Biochemist: A phenylalanine in a loop stands out among the charged side chains of this site. The target is a bacterial HNH endonuclease, and the binder a nanobody, numbered sequentially along its chain.

Target: MAKGYKANKERQEDIGTFGKAIGKRAGFKCEWCESKEDLRVWDHQPDLPPAMETLAMLCRQCRELADDRKADANELRSIRNALWSDIPAVAEGAAKVLAQCKESWVRDAIEQSFIDESLKAELLARSQIWK

Starting nanobody: QVQLVESGGGSVQAGGSLRLSCAASGSTDSIYTMGWFRQAPGKEREGVAALSTFFDNTYYADSVKGRFTVSLDNAKNTVYLQMNSLKPEDTALYYCAAALSFNPSSLDESLYDYWGQGTQVTVSA

Here is the predicted structure of the unmutated complex.
């Protein structure tokens, strides 16, 4: 058995048991971009016990963005509405990805969102890159 | 921690029928998709049929539509593949697969996380 592989797979099995509840909340679409492709439960805060607020339904593309793949402009526009969610995994996760973009619409959207104020302050501290 | 065991393979003459079974055990509460794949000697493995365990939606390769039926027995954690009107070209090693994904309308094997050992189906002319 490869070391490390089983631990990651076991965590994914554990959070997967939330799949019906998270799926119903999500309307069985990606909670960032609304894609229906390869939907899986994604873990915003892997150091915490899994909960409805720390888990999101994400497609493969968005899980890749969450794993630090660089987003293109179309991908960023596709997840913009996620900032309006009152679910932390959805809004905060999307905000971190959106913060790659230097356009003013992203700064304004993060400012208006309800994400954690400490996170918001951190993301907005990059203000000159937003212009 | 999901194990898949196929059974029900065998030899049959063209026009005949077989029913494959795949019993799932282990952490099955997180499995939302089950599929059947097949591999003929010297060929790439290809998707045959898939089923959402939550929605009971089914998907089929064009080459088997109307002849094969995939179904699920939730009480037994078992998925079946009923194969009717078999042709020699259906001869292959048939694999059961399972995924943590909800919406696998694709028969793309890269979307599946767990695999069985396979069961042989041989269709003679």
């Amino acid at each position: 058995m490869a070391k490390g592989y089983k631990a990651n797979k076991e965590r994914q099995e554990d959070i997967g048991t939330f799949g019906k509840a998270i799926g119903k909340r999500a309307g069985f679409k990606c909670e960032w971009c609304e894609s229906k492709e390869d939907l899986r439960v994604w873990d915003h805060q892997p150091d915490l016990p899994p909960a409805m607020e720390t888990l999101a339904m994400l497609c493969r593309q968005c899980r890749e963005l969450a794993d630090d793949r660089k987003a293109d402009a179309n991908e960023l526009r596709s997840i913009r509405n996620a900032l309006w969610s009152d679910i932390p995994a959805v809004a905060e996760g999307a905000a971190k990805v959106l913060a790659q973009c230097k356009e003013s619409w992203v700064r304004d959207a993060i400012e208006q969102s309800f994400i954690d104020e400490s996170l918001k302050a951190e993301l907005l501290a990059r203000s000159q890159i937003w212009k | 921690q999901v194990q898949l065991v196929e059974s029900g393979g065998g030899s049959v003459q063209a026009g005949g029928s077989l029913r494959l079974s795949c019993a799932a055990s282990g952490s099955t509460d997180s499995i939302y998709t089950m599929g059947w794949f097949r591999q003929a000697p010297g060929k790439e493995r290809e998707g045959v049929a898939a089923l959402s365990t939550f929605f009971d939606n089914t998907y089929y390769a064009d080459s088997v539509k109307g002849r094969f039926t995939v179904s699920l027995d939730n009480a037994k954690n078992t998925v079946y593949l009923q194969m009717n009107s078999l042709k020699p070209e259906d001869t292959a090693l048939y694999y059961c697969a399972a995924a943590l994904s909800f919406n696998p309308s694709s028969l793309d094997e890269s979307l599946y996380d767990y695999w069985g050992q396979g069961t042989q189906v041989t269709v003679s002319a």

Structural biologist: That is the target's F28, initially met by the binder's F54, F55 and F102. Every structure and outcome here is a prediction, with nothing measured.

Biochemist: What happens with the binder edits Y32H in CDR1 and L100F and L111R in CDR3?

Structural biologist: The variant scores above the start and becomes the parent. L100 touched only the target's Q12, while F100's ring also covers K9, E13 and R40. R111 keeps the backbone hydrogen bond to R40 and adds a salt bridge with D38, despite nearby R60. H32 still bonds to G16's backbone but loses tyrosine's contacts with G19 and K20. The CDR3 gains may outweigh that loss, though no edit is isolated.

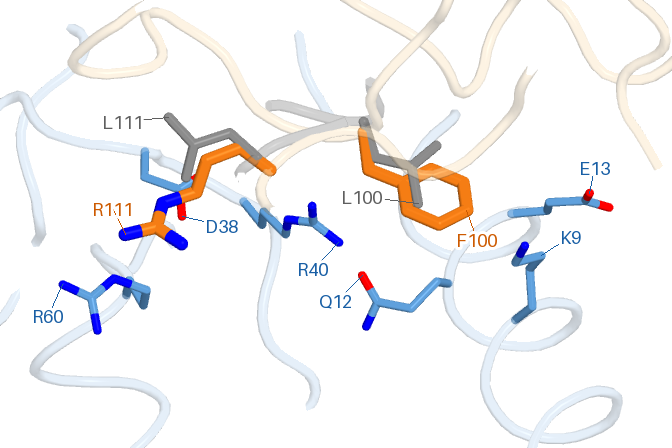
L100F and L111R beside target K9, Q12, E13, D38, R40 and R60, with old side chains gray, new ones orange and target residues blue. Dashes in these pictures mark polar contacts in a single prediction; only those that persist from model to model count as bonds in the text.

Biochemist: And A99S with E109P, in CDR3?

Structural biologist: It scores above the parent, so both carry forward. Neither original residue steadily touched the target; S99 only grazes R40, and P109 stays clear. The contacts don't explain the gain, though proline might stiffen the loop.

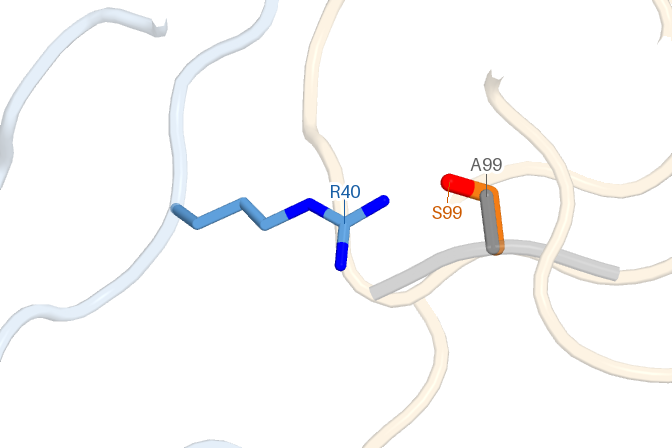
A99S near target R40.

Biochemist: What about S27F in CDR1 with D113S in CDR3?

Structural biologist: Far below the parent, with no reliable binding geometry predicted. S27 rested against the target's E13, and D113 formed a salt bridge with R40. Serine cannot replace that charge, but the bulky ring could also be responsible.

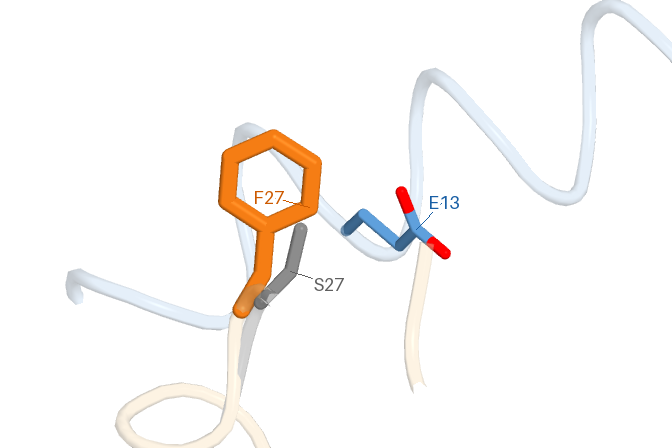
S27F overlaid on the parent's pose, beside target E13.

Biochemist: S101P alone, in CDR3?

Structural biologist: That scores far below, and its placement is uncertain. S101 hydrogen-bonded to the target's D38 and R40. Proline removes the hydroxyl and restricts the backbone, either of which could unsettle this stretch.

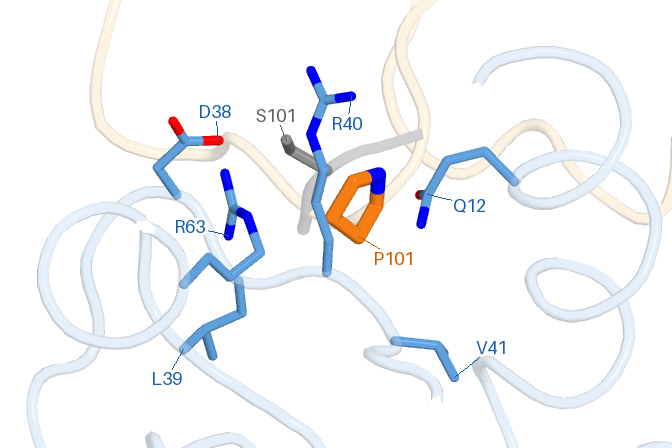
S101P overlaid on the parent's pose, near target D38, L39 and R40.

Biochemist: How about F54D in CDR2, with P104E and Y114E in CDR3?

Structural biologist: They score far below the parent, without a dependable model of the complex. F54 lay against the target's K20 and F28, P104 brushed E37 and D38, and Y114 met K9 and hydrogen-bonded to E13. Losing the rings and bringing acids toward acids are both plausible costs.

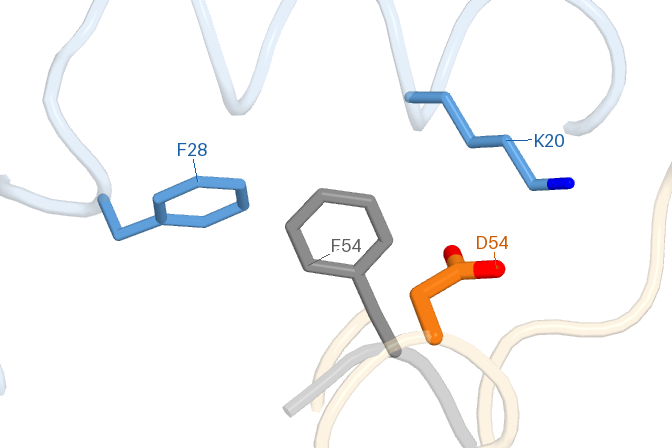
F54D beside target K20 and F28.

Biochemist: Take F55I in CDR2, with S101H and Y114R.

Structural biologist: The score falls far below the parent's, and the docking is unresolved. F55's ring contact with the target's F28, S101's hydroxyl and Y114's phenol all change together. Histidine may crowd serine's place, but I cannot separate the effects.

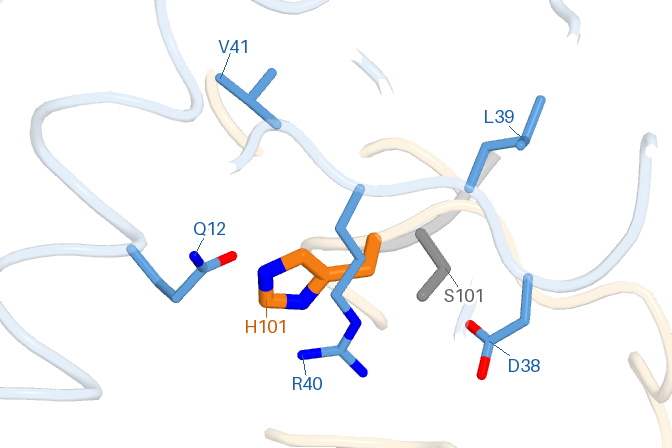
S101H overlaid on the parent's pose, near target D38, L39 and R40.

Biochemist: And F54L, S101K and Y114R?

Structural biologist: Also far below, with no trustworthy pose. Leucine keeps position 54 hydrophobic but lacks a flat face for the target's F28. Lysine and arginine could in principle pair with D38 and E13, yet may fit poorly where serine and tyrosine sat.

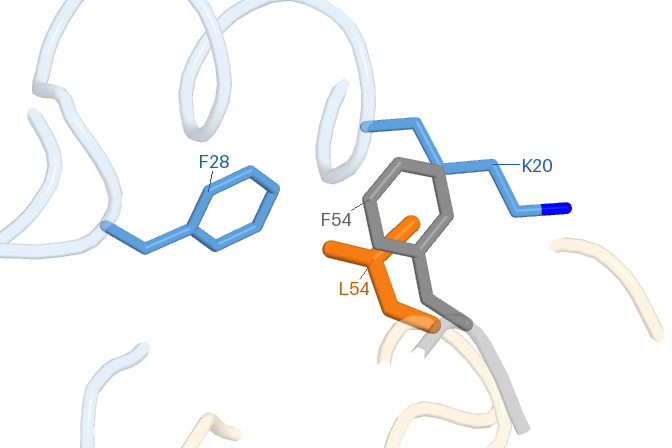
F54L overlaid on the parent's pose, beside target K20 and F28.

Biochemist: What does S27R do alone?

Structural biologist: It scores above the parent and replaces it. Serine simply rested against the target's E13. Arginine keeps that contact and forms salt bridges with E13 and D14, so a long, positive side chain appears to suit this acidic face of the helix.

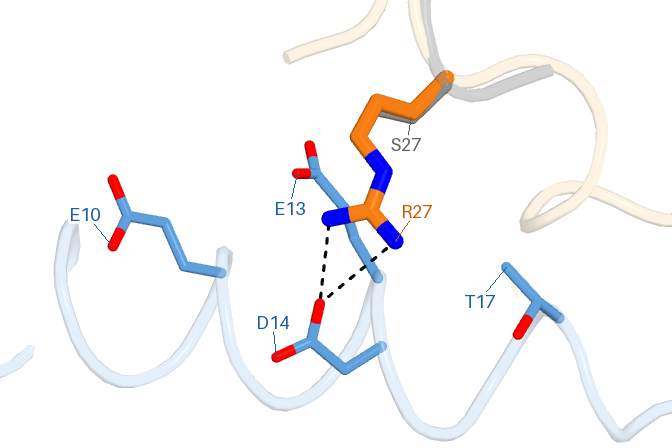
S27R beside target E10, E13, D14 and T17.

Biochemist: How do F55W, S105T in CDR3 and Y114H fare?

Structural biologist: They score far below, leaving the binding mode unclear. F55 touched the target's F28, S105 hydrogen-bonded to E37, and Y114 bonded to E13. Each edit keeps related chemistry but alters shape or reach, which may matter here.

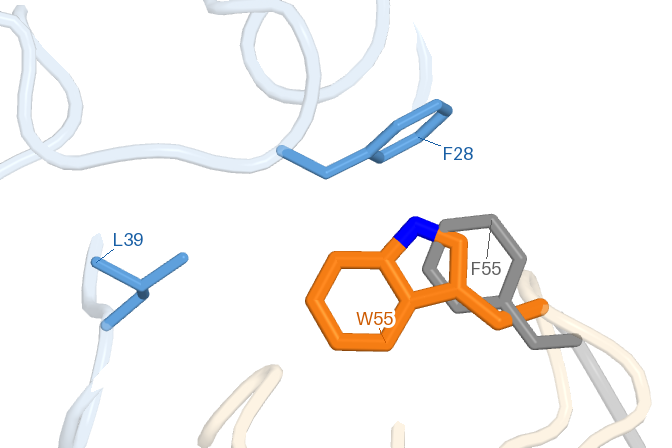
F55W beside target F28 and L39.

Biochemist: And S101F, S105M and D113N?

Structural biologist: That variant lands far below the parent, with no convincing arrangement. It removes the hydroxyls bonding to the target's D38, R40 and E37, and the charge paired with R40. Any of these losses could contribute.

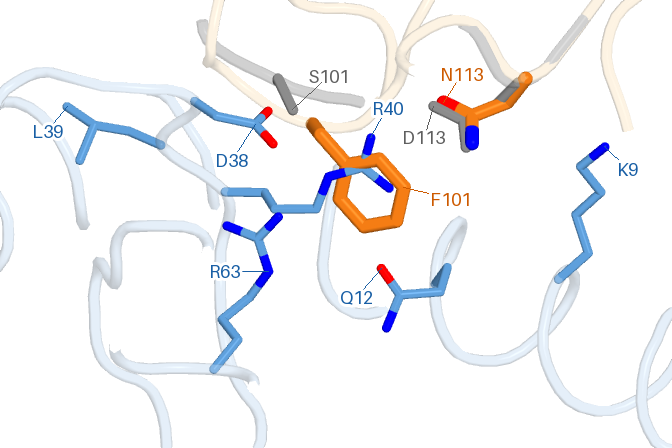
S101F and D113N overlaid on the parent's pose, near target K9, D38 and R40.

Biochemist: What about F55D, with F102L and N103D in CDR3?

Structural biologist: This scores far above the parent and takes over. D55 gives up the contact with the target's F28. L102 loses phenylalanine's contact with G19 but keeps F28, M57 and the backbone hydrogen bond with L39, and now nestles against L39 too. D103 loses asparagine's bond to K36's backbone, lying against E37 and D38 and bonding to D38's backbone.

Nearby, S101 trades its hydrogen bond to R40 for one to L39's backbone, F100 leaves R40, and R111 gains a salt bridge with E37. Perhaps the smaller leucine lets CDR3 settle better, but the credit belongs to the set.

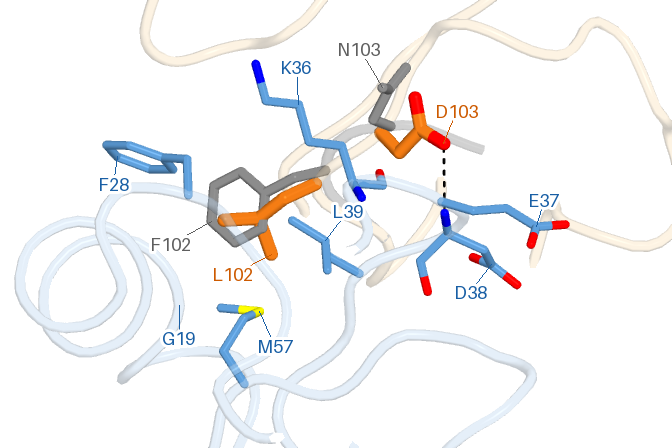
F102L and N103D among target F28, E37, D38, L39 and M57.

Biochemist: Then L102W, R111N and D113Q?

Structural biologist: Far below the parent, and the binder cannot be placed with confidence. Tryptophan may overfill the space by the target's F28, L39 and M57, while the neutral amides cannot keep the salt bridges to E37 and R40.

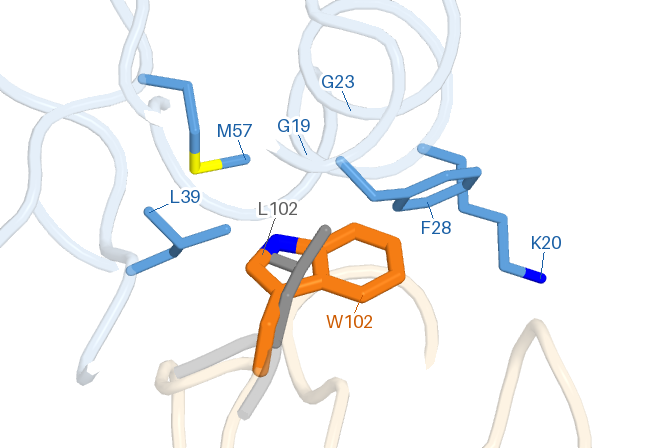
L102W among target G19, F28, L39 and M57.

Biochemist: Y114D by itself?

Structural biologist: It scores far below, again without a reliable pose. Tyrosine lay along the target's K9 and hydrogen-bonded to E13. Aspartate is shorter and brings negative charge toward E13. With the edit isolated, this suggests the tyrosine matters, and its replacement may have hurt the earlier combinations too.

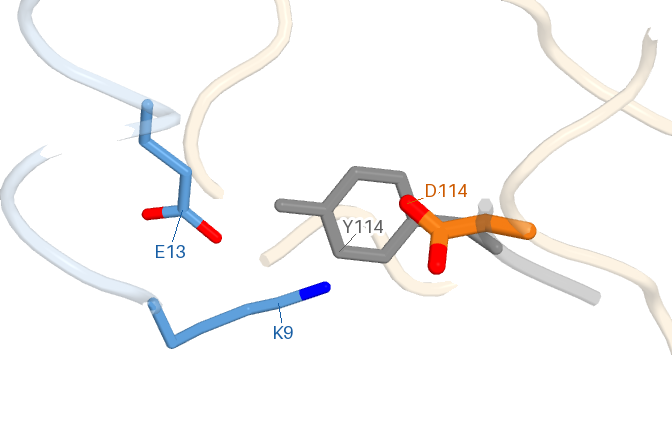
Y114D beside target K9 and E13.

Biochemist: And R27S with S30V, in CDR1?

Structural biologist: The pair scores far below the parent, its position on the target uncertain. R27's salt bridges to the target's E13 and D14 are no longer possible, and branched valine replaces a serine sitting against E13 and G16. Earlier parents docked with S27, so I suspect valine contributes.

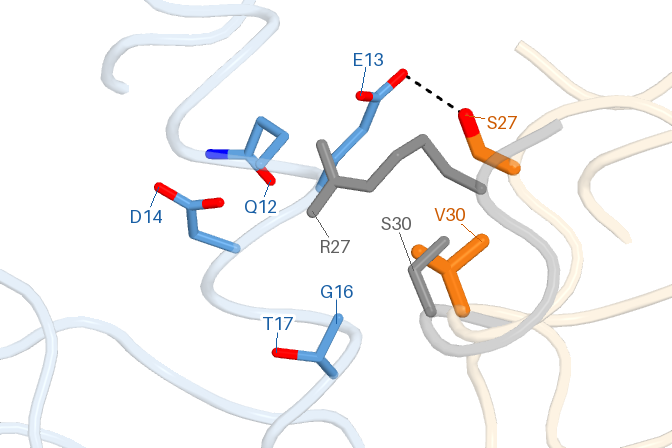
S30V and R27S near target E13, D14, G16 and T17.

Biochemist: What of D29E, in the same loop?

Structural biologist: It scores about level with the parent, which stays. Aspartate rested on the target's T17; glutamate only skims G16 and T17. R27 gains packing against D14 while D103 loses it against E37. The extra length seems to offer little.

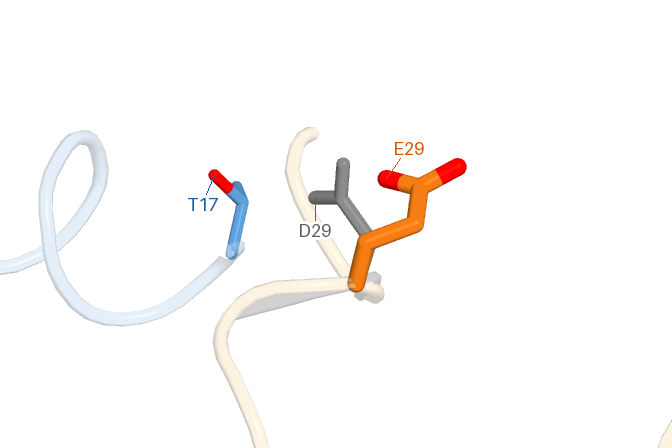
D29E beside target T17.

Biochemist: How about F54Y, S99P and D103Q?

Structural biologist: Their score is far below the parent's, with no credible docking. Tyrosine adds a hydroxyl by the target's K20 and F28, proline constrains a position that only grazed R40, and glutamine lengthens the side chain bonded to D38's backbone. The contacts don't single out a cause.

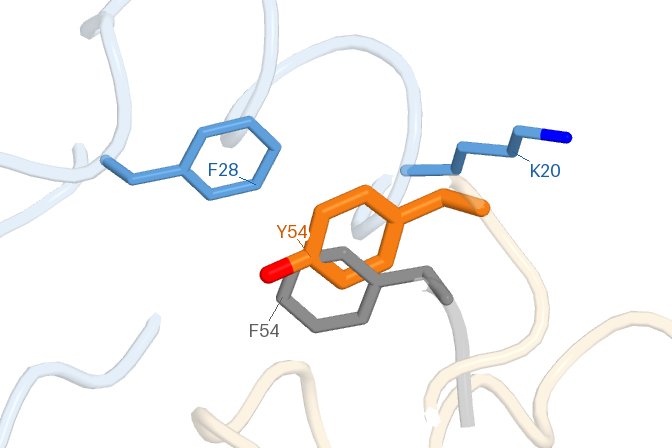
F54Y beside target K20 and F28.

Biochemist: And D29L with R111E?

Structural biologist: That scores below the parent. L29 only brushes the target's G16 and T17. E111 keeps the backbone bond to R40 and gains salt bridges with R40 and R60, but loses the one with E37 and sits close to negative D38. L102 also loses its packing against L39. The new bridges apparently fail to compensate, though D29L may share the cost.

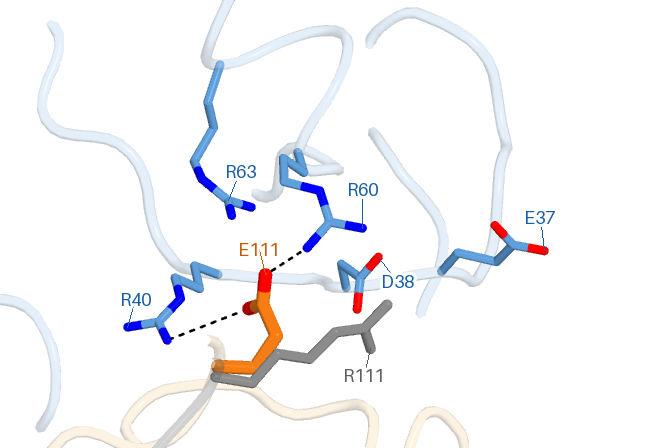
R111E among target E37, D38, R40, R60 and R63.

Biochemist: Which design comes out best overall?

Structural biologist: The one carrying S27R, Y32H, F55D, A99S, L100F, F102L, N103D, E109P and L111R. It scores far above the start, with a confidently predicted interface.

Final nanobody: QVQLVESGGGSVQAGGSLRLSCAASGRTDSIHTMGWFRQAPGKEREGVAALSTFDDNTYYADSVKGRFTVSLDNAKNTVYLQMNSLKPEDTALYYCAASFSLDPSSLDPSRYDYWGQGTQVTVSA

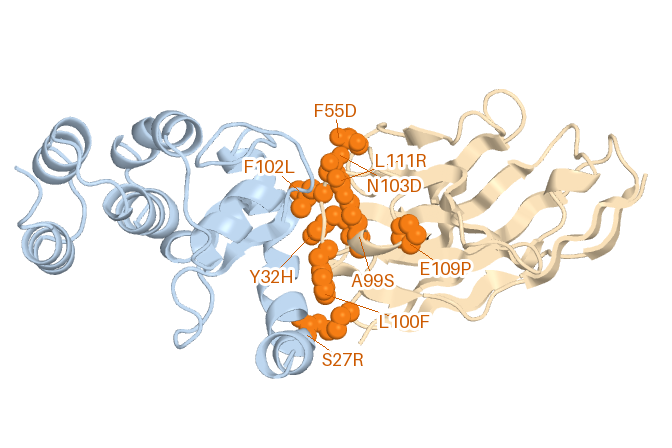
The whole final complex, with the target pale blue, the binder pale orange and side chains that differ from the start as orange spheres.

Biochemist: So what does this target want from a binder?

Structural biologist: Along the target's helix, the predictions favor arginine at binder position 27 for E13 and D14, and tyrosine at 114 for K9 and E13, both supported by single edits. The best design also has F100 across K9, Q12 and E13, with S30 and H32 against G16.

Around the target's F28, they favor F54 and a moderately sized hydrophobic residue, L102, whose backbone bonds to L39; a ring at 55 is dispensable in that setting. Along the target's E37 to R40, they favor a small hydroxyl at 101, aspartate at 103, and R111 and D113 paired with E37 and R40 respectively.

Avoid proline at 101 and aspartate at 114. Bulk at 101, tryptophan at 102, an acid at 111 and replacing F54 or D113 also look unfavorable, though that evidence comes only from combined edits.